Ranking nanobody variants against the FAD assembly factor SdhE

Target, SdhE from Gammaproteobacteria: MDQREEWNRAKWASRRGLLELDLLLAPFVTEAFLELNAVLRQDYRELLFQDDQDLMEWIMGRSAITENRFLPVIEEIRRFHGIGA

Starting nanobody: EVQLVESGGGLVQPGGSLTLSCAASGFIANIIIMAWYRQAPGKKRELVAGIIESGFAEYMDSVKGRFTISRDNAKNSVYLQMNSLRAEDTAVYYCATIYLGYNSRRGRFEVVDLWGQGTLVTVSS

Structure prediction before any mutation:
């Protein structure tokens, strides 16, 4: 899969219909996804199969993430929005 | 100690327009999301529109093309321009801000939700 097709699929999957989550994911995938290494791009795409409420809680830091392999990509999303410390 | 104050609600005819305003009573740093929610009688509160610091905005499907959210960073304010209003837009509209606030009791920055008191919009002929 070429990188443009990967990016287009990630953009499509980032539109969740939960507007708070769309506000967090859509600008991230548009501005930052291509700067991620291949492992993080794959982790992001797999993260998008998780429930919207879990994603929202993990990004906001209101629940501990249960699967450590997603922690690095969650931290990238948080960093993009200035949430991470 | 920061409060959000909404204004601009009122009675309007179908097809009419209103502009809602929301101003913070103090300085808010590290704003993540500024948003408008609404709640009609007997309904769940729903997100109408939101905007992040960069100006990226999102809208619920039923208001796309009719409503425009904007922010004025100098005044720490958010606006909702509502055009082509319909009876189903009747609701109490709430301003909300999600920001990174320092929690002195826990000694760290945390994500905080701040809500206004609401302003009533009635669309009726």
């Amino acid at each position: 899969m070429d990188q443009r097709e990967e990016w287009n699929r990630a953009k499509w999957a980032s539109r969740r219909g939960l507007l708070e989550l769309d506000l967090l994911l859509a600008p991230f995938v548009t501005e930052a996804f291509l700067e991620l290494n291949a492992v993080l791009r794959q982790d992001y795409r797999e993260l998008l199969f998780q429930d919207d409420q879990d994603l929202m809680e993990w990004i906001m830091g209101r629940s501990a993430i249960t699967e450590n392999r997603f922690l690095p990509v969650i931290e990238e999303i948080r960093r993009f929005h200035g949430i991470g410390a | 100690e920061v409060q959000l104050v909404e204004s601009g609600g009122g009675l309007v005819q179908p097809g009419g327009s209103l502009t809602l305003s929301c101003a913070a009573s103090g300085f808010i740093a590290n704003i993540i999301i500024m948003a408008w929610y609404r709640q009609a009688p007997g309904k769940k509160r729903e997100l109408v529109a939101g905007i992040i610091e960069s100006g990226f905005a999102e809208y619920m499907d039923s208001v796309k093309g009719r409503f425009t959210i904007s922010r004025d960073n100098a005044k720490n304010s958010v606006y909702l321009q509502m055009n082509s209003l319909r009876a189903e837009d009747t609701a109490v509209y709430y301003c909300a801000t999600i920001y990174l606030g320092y929690n002195s009791r826990r000694g760290r920055f945390e994500v905080v939700d701040l809500w206004g008191q609401g302003t009533l919009v009635t669309v009726s002929s």

The site centered on a helical stretch of SdhE, where hydrophobic L19, L23, L24, A26 and P27 lay among acidic E20 and D22. Target R15, M60, R62 and I83 offered further contacts. Numbering is sequential along each chain and follows no antibody scheme. All structures and binding outcomes here were computed, and none was measured.

Each candidate added mutations to the incumbent, the best nanobody so far, and they carried forward only if it ranked higher.

The first candidate was I33->L/A57->S. I33 in CDR1 rested against target L23 and L24, while A57 in CDR2 grazed target L23. With the pair introduced, predicted affinity fell. No reliable pose emerged, so contacts could not explain why.

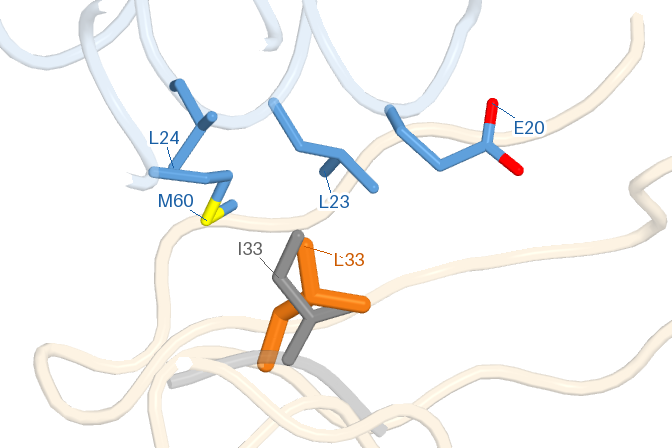
I33->L near target E20, L23, L24 and M60, with the old side chain gray, the new one orange and target residues blue. Dashes in these pictures mark polar contacts in a single prediction; the text follows the consensus of the predictions, so the two can differ.

I32->D/I52->T changed CDR1's contact with target I83 and CDR2's contact with target L23 and P27. Predicted affinity went down sharply. The pose was uncertain, but polar side chains probably suited these greasy surfaces poorly.

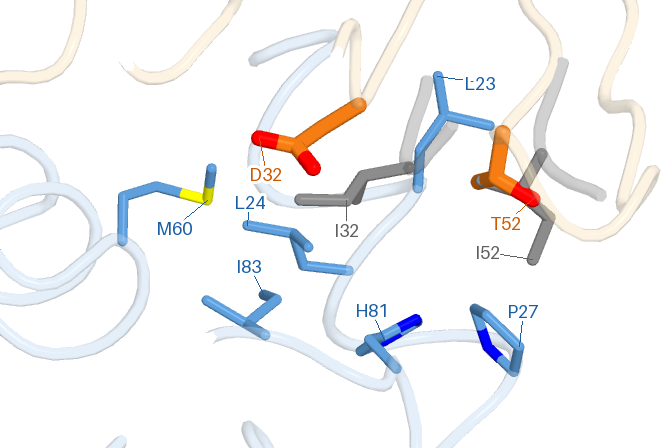
I32->D/I52->T with target L23, L24, P27, M60, H81 and I83.

E58->R reversed a CDR2 charge. The glutamate had paired with target R15 while lying against target L23 and the similarly charged D22. Honestly, this mutant looked like a large improvement in the model, and it became the incumbent. R58 formed a salt bridge with target D22 and still touched L23, while framework Y37 gained packing against target E20. Pairing with target D22 apparently outweighed having the positive target R15 nearby.

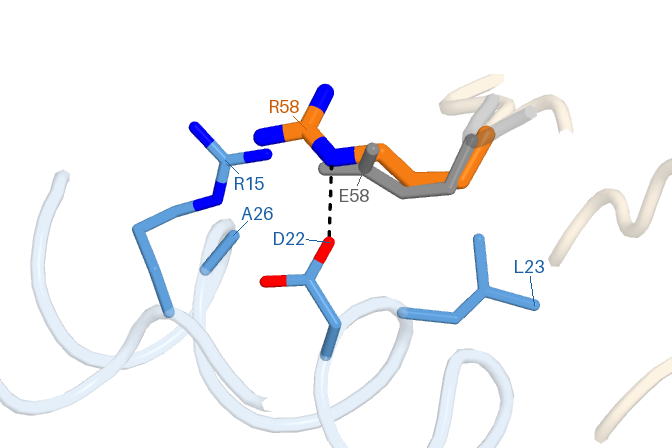
E58->R with target R15, D22, L23 and A26.

I32->Y/I33->Y put aromatic rings where CDR1 met target I83, L23 and L24. Following these mutations, the nanobody was predicted to bind far more weakly. Crowding was plausible, though there was no dependable pose to check.

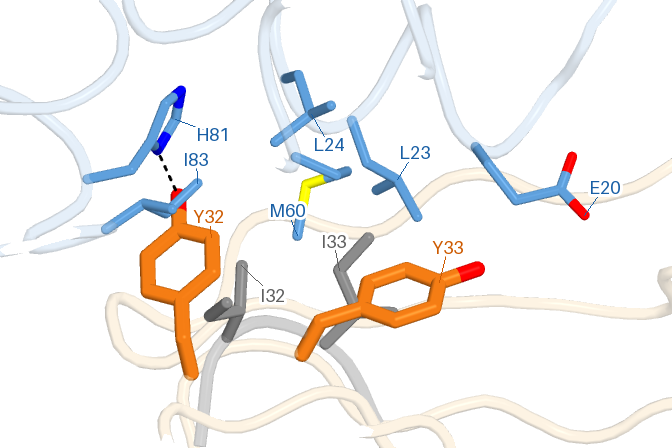
I32->Y/I33->Y with target E20, L23, L24, M60, H81 and I83.

F109->Y added a hydroxyl to a CDR3 residue without lasting target contact. Calculations indicated that it was roughly neutral toward complex formation, and F109 stayed. Tyrosine did not engage SdhE either, which likely explained the tie.

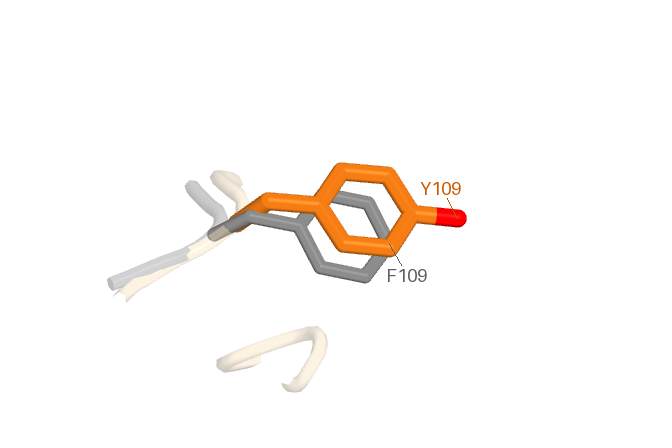
F109->Y, with no target residue close enough to draw.

I32->V/F56->P trimmed the side chain touching target I83 and replaced the CDR2 ring covering target L23, A26 and P27. Modeling suggested that the binder lost much of its affinity. No convincing pose remained. Proline may have cost packing or distorted the loop, but its effect was not isolated.

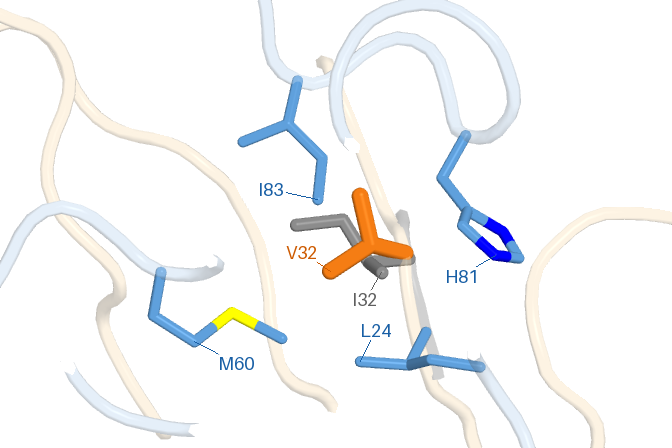
I32->V, laid onto the earlier design's pose, with target L24, M60, H81 and I83.

N30->H/R58->E changed a CDR1 residue lacking stable contacts and the arginine paired with target D22. With both introduced, computed affinity fell. H30 hydrogen-bonded to the backbone of target H81 and touched G82. E58 regained its bridge to target R15 but again faced D22, a repulsion that probably outweighed the new contacts.

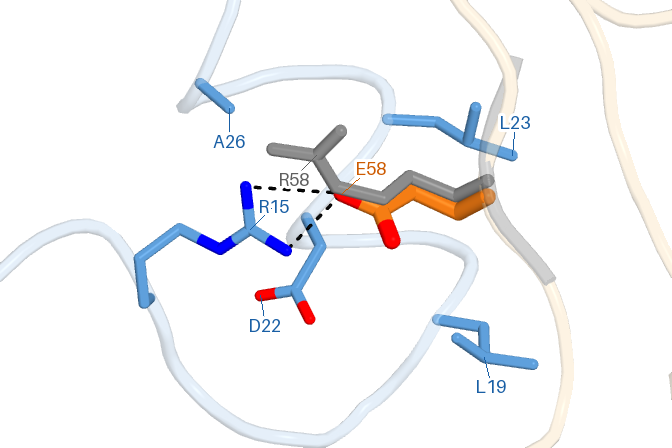
R58->E with target R15, L19, D22, L23 and A26.

I33->T/R58->A altered two neighbors of target L23, which also contacted target L24 and D22, respectively. Predicted affinity dropped steeply, leaving no trustworthy pose. Threonine is less hydrophobic and alanine cannot form a salt bridge, so either could have contributed.

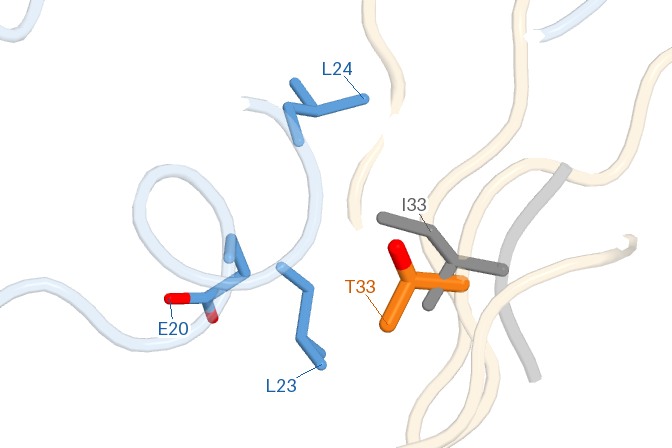
I33->T with target E20, L23 and L24.

I32->Y/D113->R replaced the isoleucine on target I83 and the CDR3 aspartate paired with target R62. This mutant looked like a big step backward in the predictions. The pose shifted: Y32 met target L24 and hydrogen-bonded to H81, while R113 bridged to target E20. Binder I33 lost target L23, and binder I52 lost target P27, suggesting that the new interactions came at the expense of central packing.

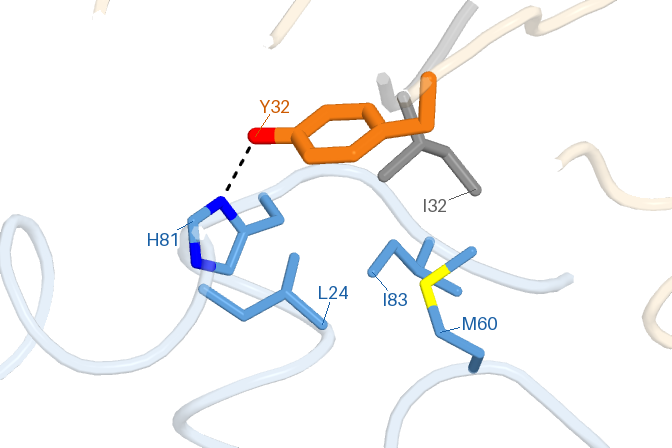
I32->Y with target L24, M60, H81 and I83.

I32->F changed only the residue resting on target I83. Following this mutation, the nanobody was expected to bind much more weakly. F32 reached target H81, G82 and I83, but binder I33, Y37 and L100 lost packing against target L23, E20 and I83, respectively. The larger ring seemed to unseat other parts of the interface.

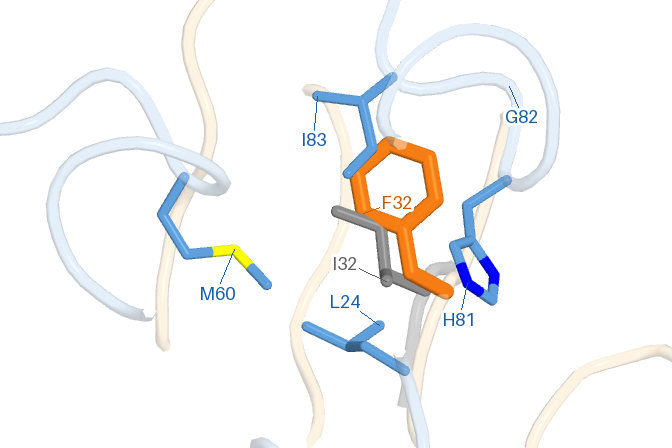
I32->F with target L24, M60, H81, G82 and I83.

V111->I enlarged a CDR3 side chain lying against target M60. Calculations indicated that it disfavored complex formation. I111 kept that contact and added target I83, so the contacts did not explain the decline.

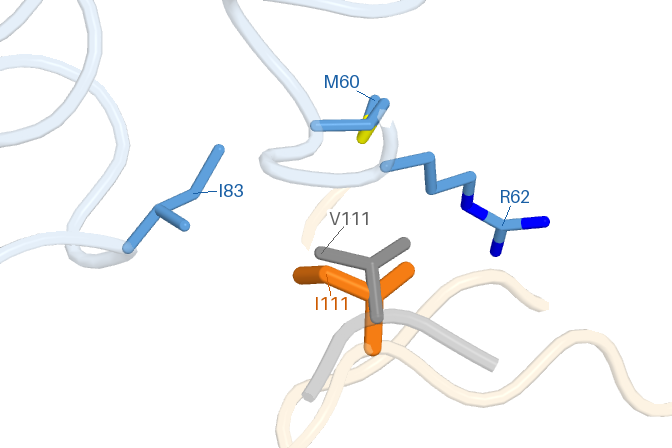
V111->I with target M60, R62 and I83.

A29->D/R58->E placed acids at a CDR1 position without persistent contacts and at the partner of target D22. Modeling suggested a large loss of affinity. D29 stayed unengaged, while E58 paired with target R15 and lay against D22 and L23. Losing the bridge to target D22 probably hurt again, perhaps compounded by the extra negative charge.

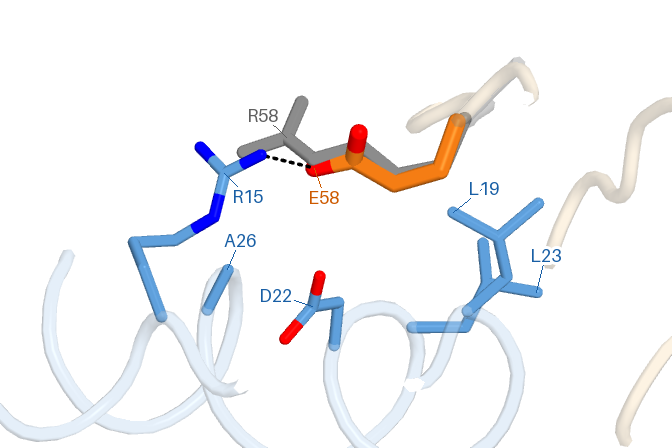
R58->E with target R15, L19, D22, L23 and A26.

I98->D put a charge where CDR3 leaned on target M60. With it introduced, predicted affinity fell a long way. The binder could not be placed reliably, but burying a carboxylate against methionine would likely be costly.

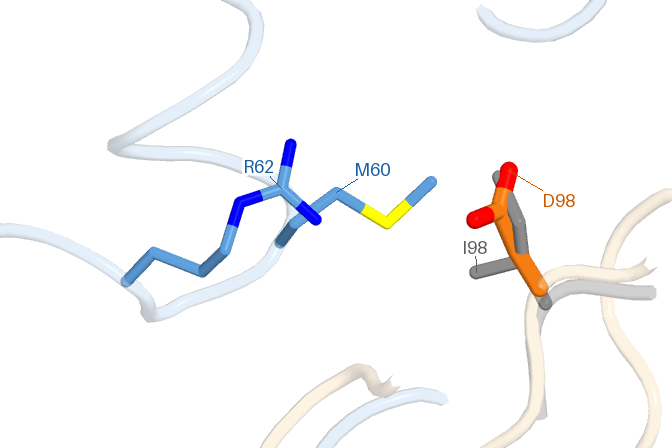
I98->D with target M60 and R62.

R58->Q/D113->Q neutralized the partners of target D22 and R62. Predicted affinity went down substantially. Q58 retained only target L23, and Q113 made no lasting contact. The missing salt bridges were the likely cause, though their shares could not be separated.

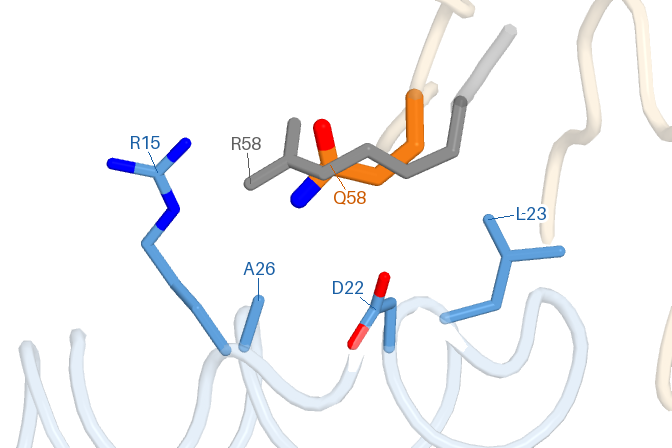
R58->Q with target R15, D22, L23 and A26.

I32->V/G50->A shortened the residue on target I83 and added a methyl where CDR2 skimmed target L23. The modeled mutant looked like a step backward. Both positions kept their contacts, but binder Y37, I52 and L100 lost packing against target E20, P27 and I83, respectively. Either size change might have disturbed the fit.

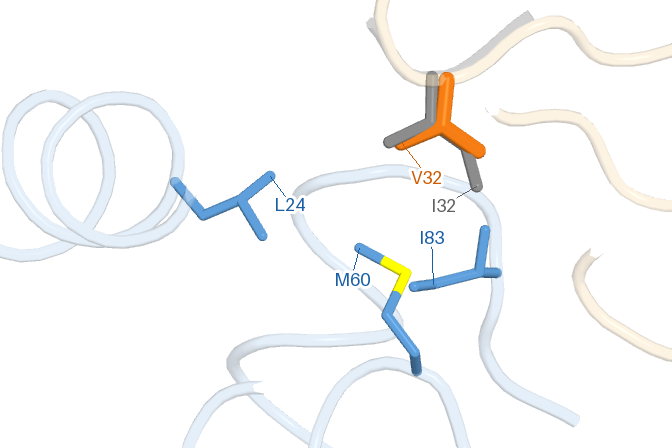
I32->V with target L24, M60 and I83.

N30->H/I51->R changed the unengaged CDR1 asparagine and a CDR2 residue that only brushed target L23. Following these mutations, the nanobody was predicted to bind more strongly, and it became the incumbent. Neither new residue gained contacts, but binder I52 reached target H81 and binder R58 reached target L19. The benefit may have been indirect and could not be assigned to either mutation.

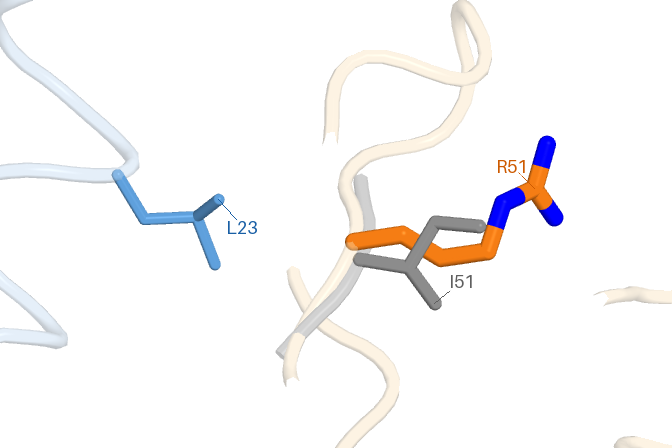
I51->R with target L23.

V112->Y enlarged a CDR3 residue in marginal contact with target R62. Calculations indicated little effect on complex formation, so V112 stayed. The tyrosine remained peripheral. Binder H30 engaged target H81 and G82 while binder I52 lost target H81, changes that may have canceled out.

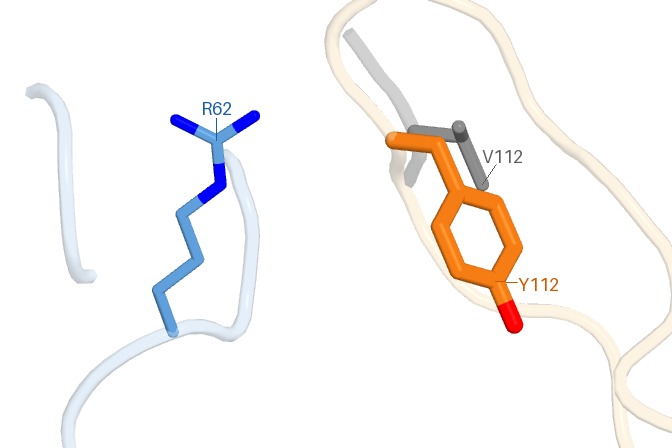
V112->Y with target R62.

R51->F/F56->W replaced the arginine grazing target L23 and the ring covering target L23, A26 and P27. Modeling suggested that the binder gained affinity, and both mutations were kept. F51 still hardly touched SdhE. W56 left target L23, kept A26 and P27, reached T30 and hydrogen-bonded to E31. The indole's larger surface and NH donor offered a plausible explanation, although F51 may also have contributed.

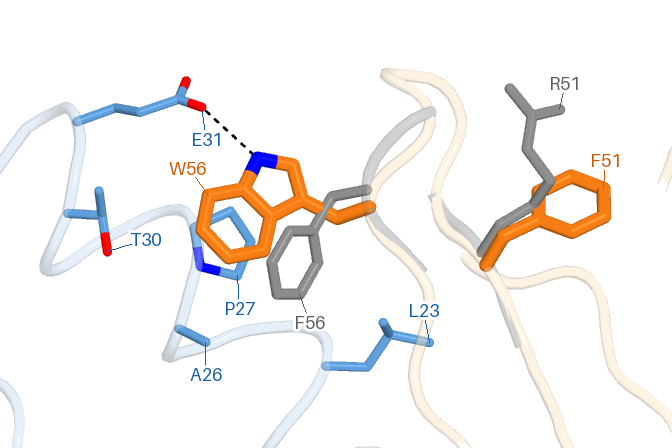
R51->F/F56->W with target L23, A26, P27, T30 and E31.

That candidate was the best overall. Carrying N30->H/I51->F/F56->W/E58->R relative to the start, it ranked far higher in predicted binding and had a confidently modeled interface.

Final nanobody: EVQLVESGGGLVQPGGSLTLSCAASGFIAHIIIMAWYRQAPGKKRELVAGFIESGWARYMDSVKGRFTISRDNAKNSVYLQMNSLRAEDTAVYYCATIYLGYNSRRGRFEVVDLWGQGTLVTVSS

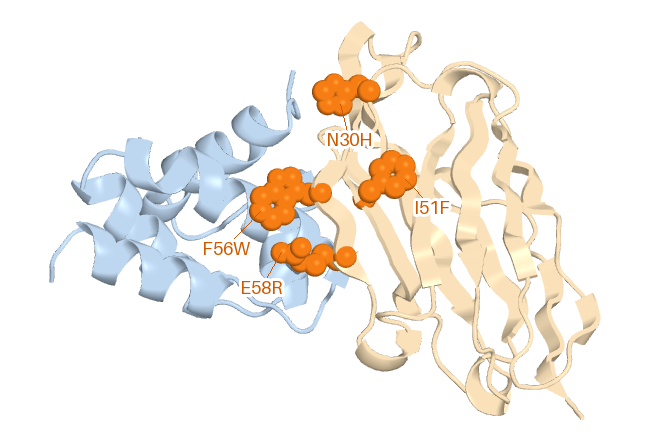
The final complex, with SdhE pale blue, the nanobody pale orange and side chains that differ from the start as orange spheres.

Overall, the predictions favored a snug hydrophobic center: binder I33 and I52 around target L23, L24 and P27, binder I32 against target I83, and binder I98 and V111 against target M60. Around it they favored arginine at 58 for target D22, aspartate at 113 for target R62 and, together with F51, tryptophan at 56 reaching target T30 and E31. Binder H30 met target H81 and G82 in the final model but was never tested alone. Framework Y37 and L47 contacted target E20 and were never varied.

The predictions argued against charges at the hydrophobic positions, aromatic rings at 32, extra bulk at 111 and giving up the salt bridges. Extra contacts at one residue were a poor guide when packing was lost elsewhere.